A nanobody against ribosomal protein bS6

The starting design is a nanobody (VHH) that lies across the β-sheet of the small ribosomal subunit protein bS6 from Desulfobulbaceae. All structures and outcomes described here are computed predictions, untested by experiment.

Target: MRNYESVIIVRPSAGSEAELTGVIDKYSGVITAHEGEIGGVDRWGLKKLAYPISKETQGVYLLFRYTTSPDGIKELERLLRIDDRILKFLTVKLTGEEAPFTPSEDEGGNGDEEAAGDEAEGNDNNEDNGEDNA

Starting design: QVQLQESGGGLVQPGGSLRLSCAASGSTENIYKTGWYRQAPGKQREQVATIYIFDPLDYADSVKGRFTISRDNAKNTVYLQMNSLKPEDTAVYYCNARTYDDDRTAYNSWGQGTQVTVSS

Backbone model:
């Protein structure tokens, strides 16, 4: 299991509270179906884009912070590519080189020690980071 | 690998203004998040303002309306305009850039920091 973050930009017309909840639920479900765990989802709201994407000048931003398997990433991105509510996305693997970065404090201490897998050495050890006091 | 150099810090009176600059060099094409963080003595480093890929902006609540982040892509430089400065803004300000490699692994680059001091 590895730590990831995904920036996901949703079309403004799909940006209502109910529709965003549906997007969040769908993709959170994909993550958890692949042995993942959601650390948090930030809703950044409607933002102007620096340039149009698919003729949209604005987008609704979501930031997902989560763990999942490599297969979970493949399926997540496959579904994001075909979902017409999604303007753009970027997923990156986090190495944990720096202190957990969260403006609101509750993401700290996740060192992915609670997941089942233990393929990376170092400070991860739950089913995804549970080798220390986790 | 990206190298970052901050400038523009200094001593300023309350209510004053400063403009911080962060010049990036090296492999800048895969930056997906860049911005400013600060660390006051005895405090944890905190986000101040960031620009994410496709140019959305995110500000800490304590600086909204007073600070503005901007980017000059031709110069690979990110700016932080700080207005209406308060003593609680006193801190070392760090520039950060987060990039990803071909395997989508995130990599952080940090500047060495620039001191901002707000006092009478």
């Amino acid at each position: 299991m590895r730590n990831y973050e995904s920036v996901i930009i949703v079309r403004p017309s799909a940006g209502s509270e109910a529709e965003l909840t549906g997007v969040i639920d769908k993709y959170s479900g994909v993550i958890t179906a692949h042995e993942g765990e959601i650390g948090g989802v930030d809703r950044w709201g409607l933002k102007k884009l620096a340039y149009p994407i698919s003729k949209e000048t604005q987008g609704v931003y979501l930031l997902f912070r989560y763990t999942t398997s490599p297969d979970g990433i493949k399926e997540l991105e496959r579904l994001l590519r075909i979902d017409d509510r999604i303007l753009k996305f970027l997923t990156v693997k986090l190495t944990g080189e720096e202190a957990p970065f969260t403006p609101s404090e509750d993401e700290g201490g996740n060192g992915d020690e609670e997941a089942a897998g233990d393929e990376a050495e170092g400070n991860d050890n739950n089913e995804d980071n549970g080798e220390d006091n986790a | 690998q990206v190298q970052l150099q901050e400038s523009g810090g200094g001593l300023v009176q309350p209510g004053g203004s400063l403009r911080l600059s962060c010049a990036a060099s090296g492999s800048t094409e895969n930056i997906y998040k860049t911005g400013w963080y600060r660390q006051a003595p005895g405090k944890q480093r905190e986000q101040v303002a960031t620009i994410y890929i496709f140019d959305p902006l995110d500000y800490a609540d304590s600086v909204k309306g007073r600070f503005t982040i901007s980017r000059d892509n031709a110069k690979n430089t990110v700016y932080l305009q700080m207005n209406s400065l308060k003593p609680e803004d006193t801190a070392v300000y760090y520039c950060n850039a987060r990039t990803y490699d071909d395997d989508r692994t995130a990599y952080n680059s940090w500047g060495q920091g620039t001191q901002v001091t707000v006092s009478s």

Residues are numbered sequentially along each chain, not by an antibody scheme. In CDR1, Tyr32 hydrogen-bonds to target Glu5 and rests on target Leu90 and Val92. In CDR2, Tyr52 meets target Val7 and Trp44, Phe54 lies against target Ile9 and Lys88, and Pro56 touches target Tyr61. In CDR3, Tyr100 also covers target Leu90 and Val92, while Arg98 forms salt bridges with target Glu5 and Glu98. Binder Asp103, Arg104 and Ala106 make hydrogen bonds with target Lys93.

1. P56I+L57Y+Y100T ranks lower than the starting design, which serves as the reference until another outranks it. In the reference, binder Pro56 sits against target Tyr61, binder Leu57 grazes target Lys47, and binder Tyr100 covers target Leu90 and Val92. The variant cannot be placed reliably. Threonine may be too small to cover that nonpolar pair, but its effect cannot be separated from the CDR2 mutations.

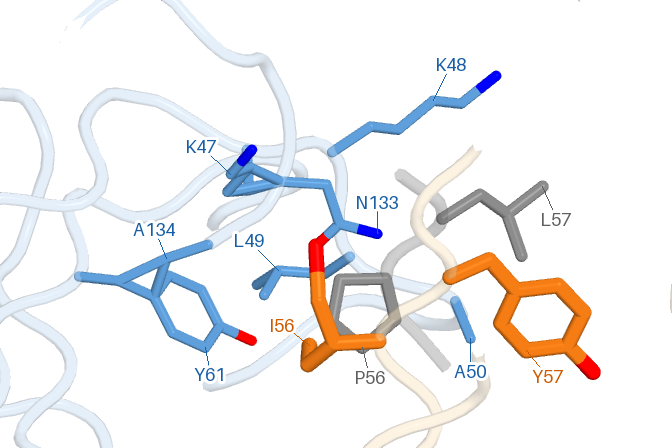
P56I and L57Y near target Lys47, Ala50 and Tyr61, with old side chains in gray, new ones in orange and target residues in blue. These views use one predicted model apiece and draw its polar contacts as dashes; the text goes by what most predictions agree on, which may be fewer bonds.

2. Y32D+Y52R+R98S also ranks lower. It removes both binder partners of target Glu5, Tyr32 and Arg98, and replaces the ring lying on target Val7 and Trp44 with a charged side chain. No dependable pose emerges, though binder Asp32 would plausibly repel the glutamate to which the tyrosine donates a hydrogen bond.

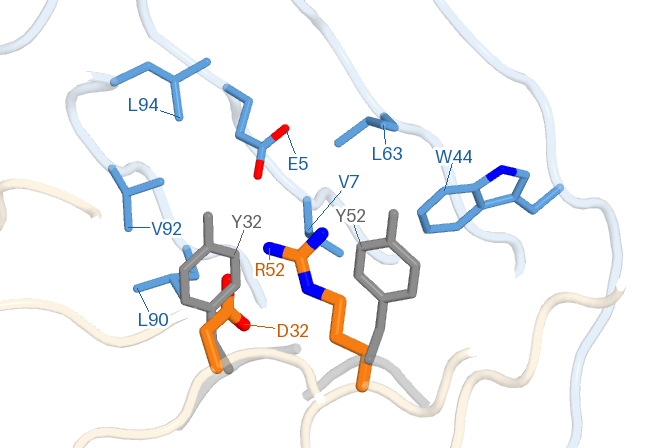
Y32D and Y52R laid onto the earlier pose, beside target Glu5, Val7, Trp44 and Leu90.

3. Y52L ranks higher and becomes the reference. Binder Leu52 keeps the tyrosine's contact with target Trp44 but exchanges target Val7 for Tyr61. The pose shifts, and binder Ile53 gains a backbone hydrogen bond to target Tyr61. The gain belongs to this one mutation, perhaps because a smaller, still hydrophobic side chain lets CDR2 settle against the two aromatic rings.

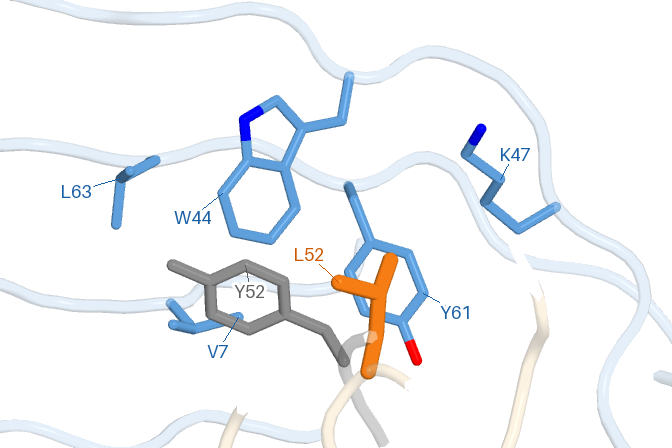
Y52L among target Val7, Trp44, Tyr61 and Leu63.

4. With N30P+Y32P+D58P, the design ranks far lower. Binder Asn30 has no stable partner in the reference, but binder Tyr32 bonds to target Glu5 and binder Asp58 pairs with target Lys47. Proline can make neither interaction and may also distort the loops, although the variant's placement is too uncertain to show this.

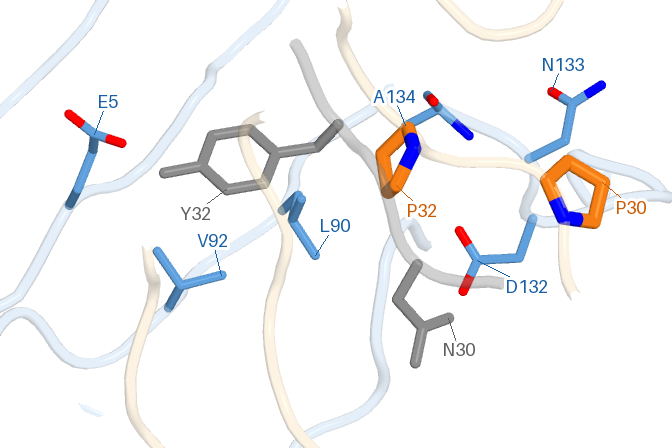
Y32P and N30P laid onto the earlier pose, with target Glu5, Leu90 and Val92.

5. K33M+F54W ranks about level with the reference and is not carried forward. In a shifted pose, binder Met33 reaches target Phe101, where lysine had no lasting contact. Binder Trp54 keeps target Ile9 and Lys88 and adds Phe89 and Leu90, but leaves the target's Ile53. The new nonpolar contacts bring no net benefit.

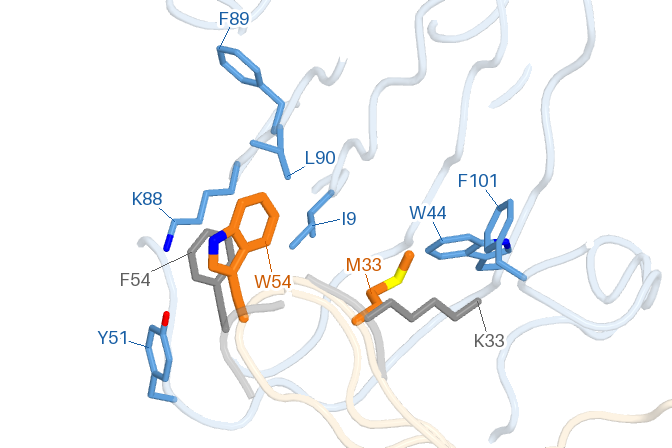
F54W and K33M near target Ile9, Lys88, Phe89 and Phe101, with the old binder laid onto the new pose.

6. I31F+Y32G ranks far lower. Binder Ile31 makes no consistent contact in the reference, whereas glycine at position 32 removes both the ring on target Leu90 and Val92 and the hydroxyl directed at target Glu5. That loss seems the likelier cause, but there is no trustworthy pose to check it against.

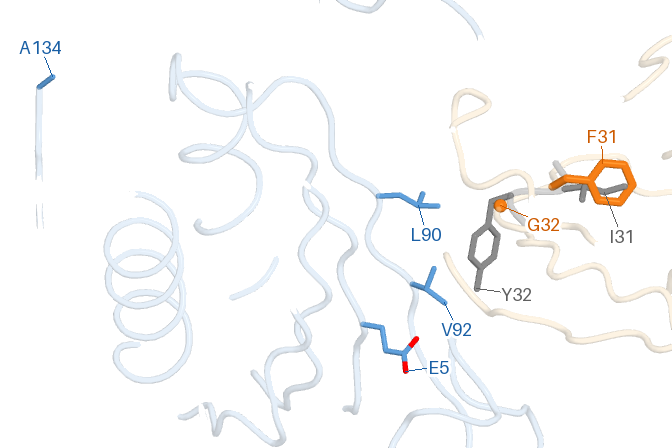
Y32G and I31F beside target Glu5, Leu90 and Val92.

7. The design with I31G+D58I+Y100R likewise ranks far lower. Binder Ile58 cannot keep the aspartate's salt bridge to target Lys47, and binder Arg100 brings a charge to a position facing target Leu90 and Val92. Glycine might also loosen CDR1. With the variant's position unresolved, these remain inferences.

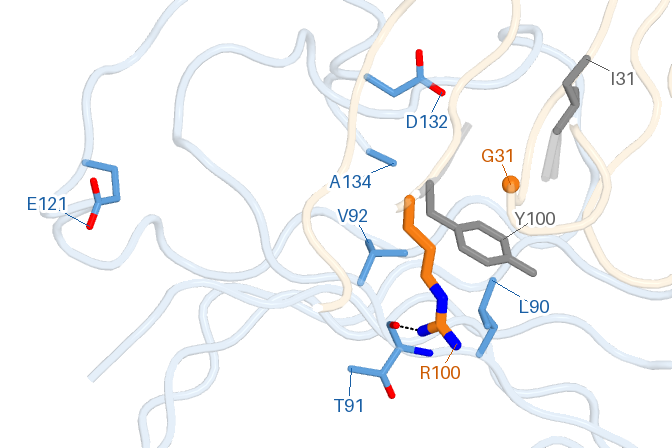
Y100R and I31G with target Leu90, Thr91 and Val92.

8. R104L alone ranks lower. Binder Leu104 retains the main-chain hydrogen bond that arginine makes with target Lys93, yet the nanobody adopts a different pose. The local contacts do not explain the decline.

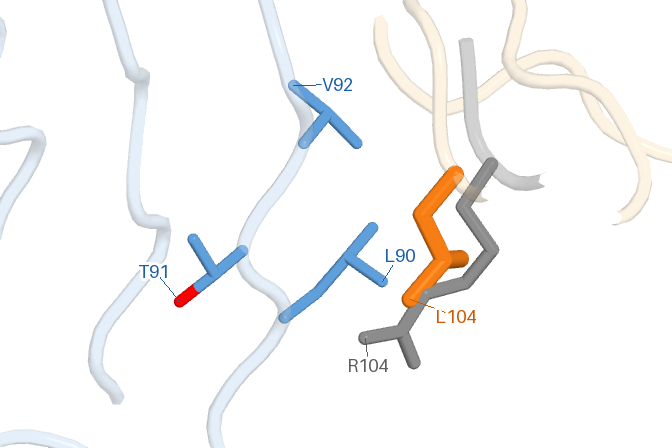
R104L near target Leu90, Thr91 and Val92, with the old binder laid onto the new pose.

9. F54W+P56G+R104H ranks higher, and all three mutations enter the reference. Binder Trp54 holds target Ile9 and Lys88, leaves the target's Ile53, and both packs against and hydrogen-bonds to target Tyr51. It also gains backbone hydrogen bonds with target Ala50 and Tyr61. Binder Gly56 gives up most of proline's packing, while binder His104 keeps the bond to target Lys93 and adds one to the backbone of target Thr91. As the pose shifts, binder Thr50 meets target Trp44 and binder Leu52 reaches target Leu63. Since F54W brings no gain alongside K33M, tryptophan may need a flexible neighbor, although no design isolates this.

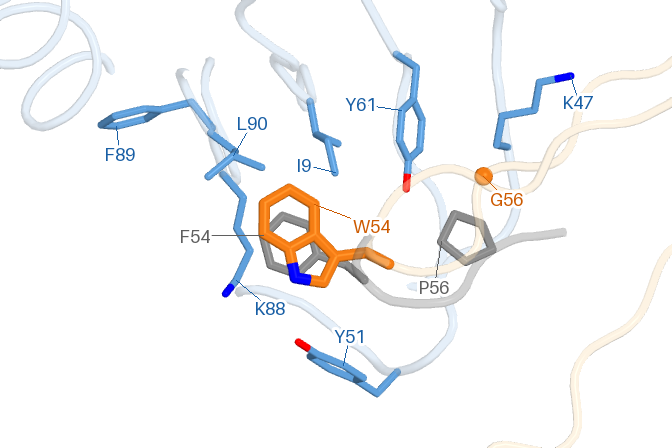
F54W and P56G among target Ile9, Tyr51, Tyr61 and Lys88.

10. Adding D55G+L57T+N108S gives a design that ranks higher and takes over as the reference. Binder Gly55 trades aspartate's contact with target Ala50 for a backbone hydrogen bond to target Tyr61, and binder Thr57 preserves the backbone bond to target Lys47. Binder Ser108 loses asparagine's hydrogen bond to target Glu98. In the adjusted pose, binder Lys33 pairs with target Glu5, and binder Trp54 reaches the target's Ile53 and Leu90. A closer CDR2 fit and the new salt bridge may outweigh what is lost.

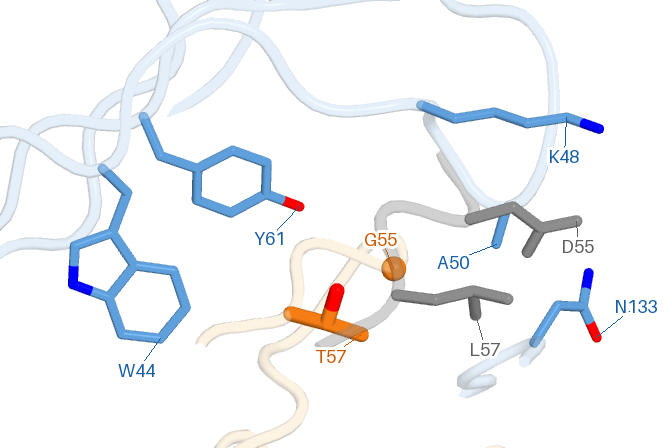
D55G and L57T near target Trp44, Lys48, Ala50 and Tyr61.

11. Y32F+L52N ranks far lower. Binder Phe32 lacks the hydroxyl that bonds to target Glu5, and binder Asn52 puts a polar amide where leucine nestles among target Trp44, Tyr61 and Leu63. Either could be costly, and the variant yields no reliable pose to distinguish them.

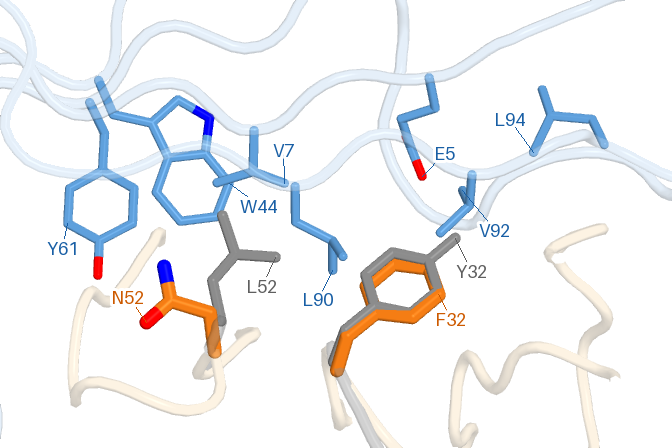
Y32F and L52N laid onto the earlier pose, with target Glu5, Trp44 and Tyr61.

12. D58K+D103E ranks higher and is kept as the reference. Binder Lys58 lies against target Trp44, as the aspartate does by this stage, and binder Glu103 maintains the backbone hydrogen bond to target Lys93. The pose shifts, but the partners are unchanged and do not account for the gain. A lysine can interact favorably with an indole ring, which is one possible reason.

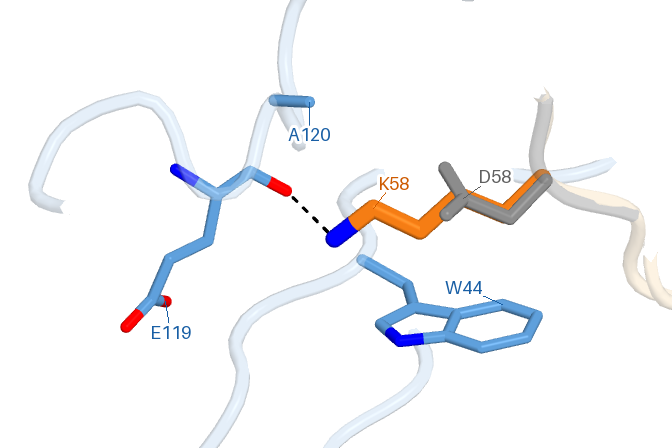
D58K beside target Trp44, Glu119 and Ala120, with the old binder laid onto the new pose.

13. I53V+W54F+E103D ranks far lower, conservative as each mutation looks. Binder Val53 loses the backbone hydrogen bond to target Tyr61. Binder Phe54 retains its backbone bonds but, lacking the larger indole and its NH, forfeits the hydrogen bond to target Tyr51 and contact with the target's Ile53 and Phe89. Binder Asp103 still bonds to target Lys93, so the contacts point toward CDR2 as the source of the loss.

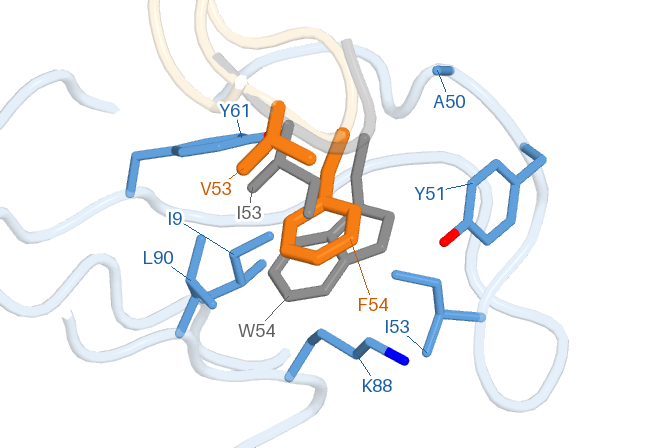
W54F and I53V among target Ile9, Tyr51, Tyr61 and Lys88.

14. With G55M+T57K+S108K, the design ranks far lower. Binder Met55 leans on target Lys48, Ala50 and Gly130 but lacks glycine's backbone bond to target Tyr61, and binder Trp54 slips off the target's Ile53. Binder Lys57 keeps the backbone bond to target Lys47, and binder Lys108 gains a salt bridge with target Glu98. Bulk at position 55 may disturb the loop more than the added contacts can repay.

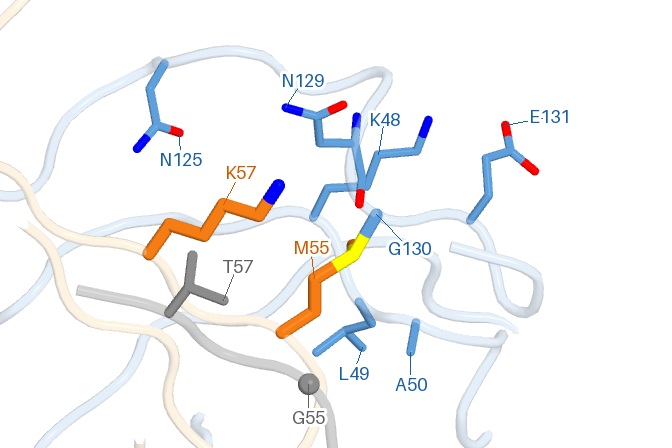
G55M and T57K near target Lys48, Leu49, Ala50 and Gly130.

15. Y32F+T57S+Y100R ranks far lower as well. Binder Phe32 stays on target Leu90 and Val92 and reaches Phe101, but neither it nor binder Lys33 now bonds to target Glu5. Binder Ser57 loses the backbone bond to target Lys47, and binder Arg100 leaves target Val92 while bonding to the backbone of target Thr91. The link from binder Ile53 to target Tyr61 also disappears, suggesting damage spread across the shifted interface.

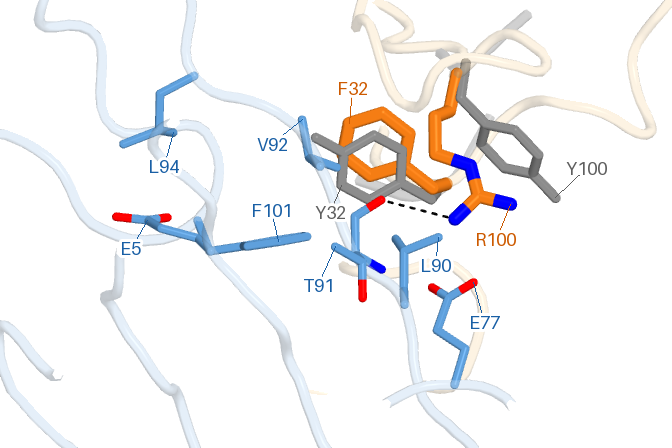
Y32F and Y100R with target Glu5, Leu90, Thr91 and Val92.

16. The combination Y32F+I53Q+T105V ranks far lower. Binder Gln53 preserves the backbone bond to target Tyr61, and binder Val105 presses on target Lys93, which threonine only brushes. Binder Phe32 keeps its nonpolar contacts, but target Glu5 loses both the tyrosine's hydrogen bond and its salt bridge with binder Arg98. This may outweigh the new framework contacts with target Pro100 and Thr102.

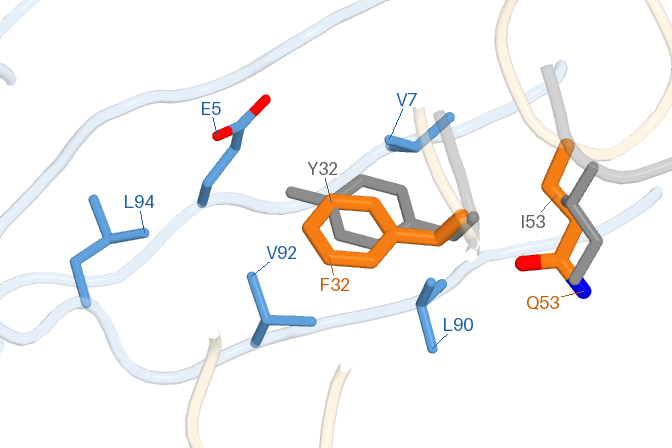
Y32F and I53Q near target Glu5, Val7, Leu90 and Val92.

17. Y32W+G55Y+Y59W ranks far lower than the reference. Binder Trp32 spreads over target Glu5, Val7, Leu90 and Val92 without hydrogen-bonding to the glutamate. Binder Tyr55 touches target Ala50 in place of the backbone bond to target Tyr61, and binder Trp54 again loses the target's Ile53. Binder Trp59, like the tyrosine before it, hardly engages the target. Larger rings appear to be poor substitutes for the lost hydrogen bonds.

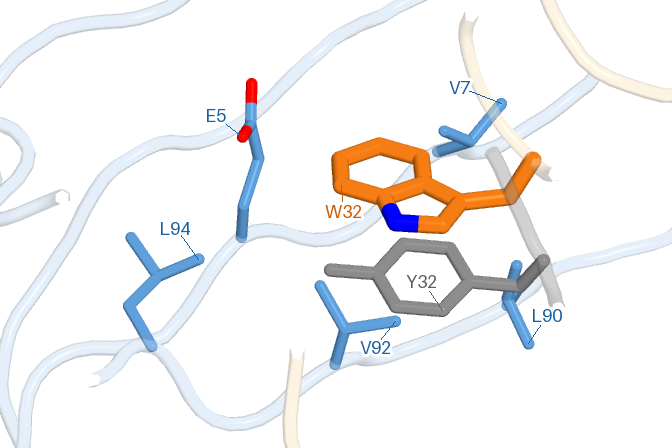
Y32W among target Glu5, Val7, Leu90 and Val92.

Design 12 is the best overall. It carries Y52L+F54W+D55G+P56G+L57T+D58K+D103E+R104H+N108S, ranks far higher than the start, and has a confidently predicted interface.

Final design: QVQLQESGGGLVQPGGSLRLSCAASGSTENIYKTGWYRQAPGKQREQVATILIWGGTKYADSVKGRFTISRDNAKNTVYLQMNSLKPEDTAVYYCNARTYDDEHTAYSSWGQGTQVTVSS

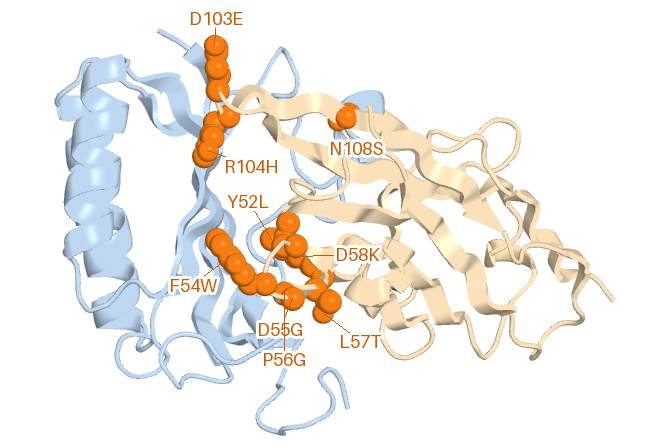
The whole final complex, with the target in pale blue, the binder in pale orange and side chains that differ from the start as orange spheres.

The predictions favor a binder that covers the nonpolar face of this sheet while satisfying the polar groups within it. Binder Tyr32 does both, sharing target Leu90 and Val92 with binder Tyr100 and joining binder Lys33 and Arg98 around target Glu5. Every design that replaces either tyrosine ranks lower, although neither is ever changed alone.

In CDR2, the favored residues are leucine at 52 against target Trp44 and Tyr61, tryptophan at 54 among target Ile9, Tyr51 and Lys88, and glycines at 55 and 56, in a loop that makes backbone hydrogen bonds with target Lys47, Ala50 and Tyr61. Of these, only the leucine's benefit is isolated. In CDR3, the predictions favor backbone pairing with target Lys93, with a polar side chain such as histidine at binder position 104 able to reach target Thr91.

They disfavor leucine at binder position 104 and, on the evidence of combined mutations, polar residues at 52, bulk at 55, prolines in CDR1, and extra packing gained at the expense of hydrogen bonds to target Glu5 or Tyr61.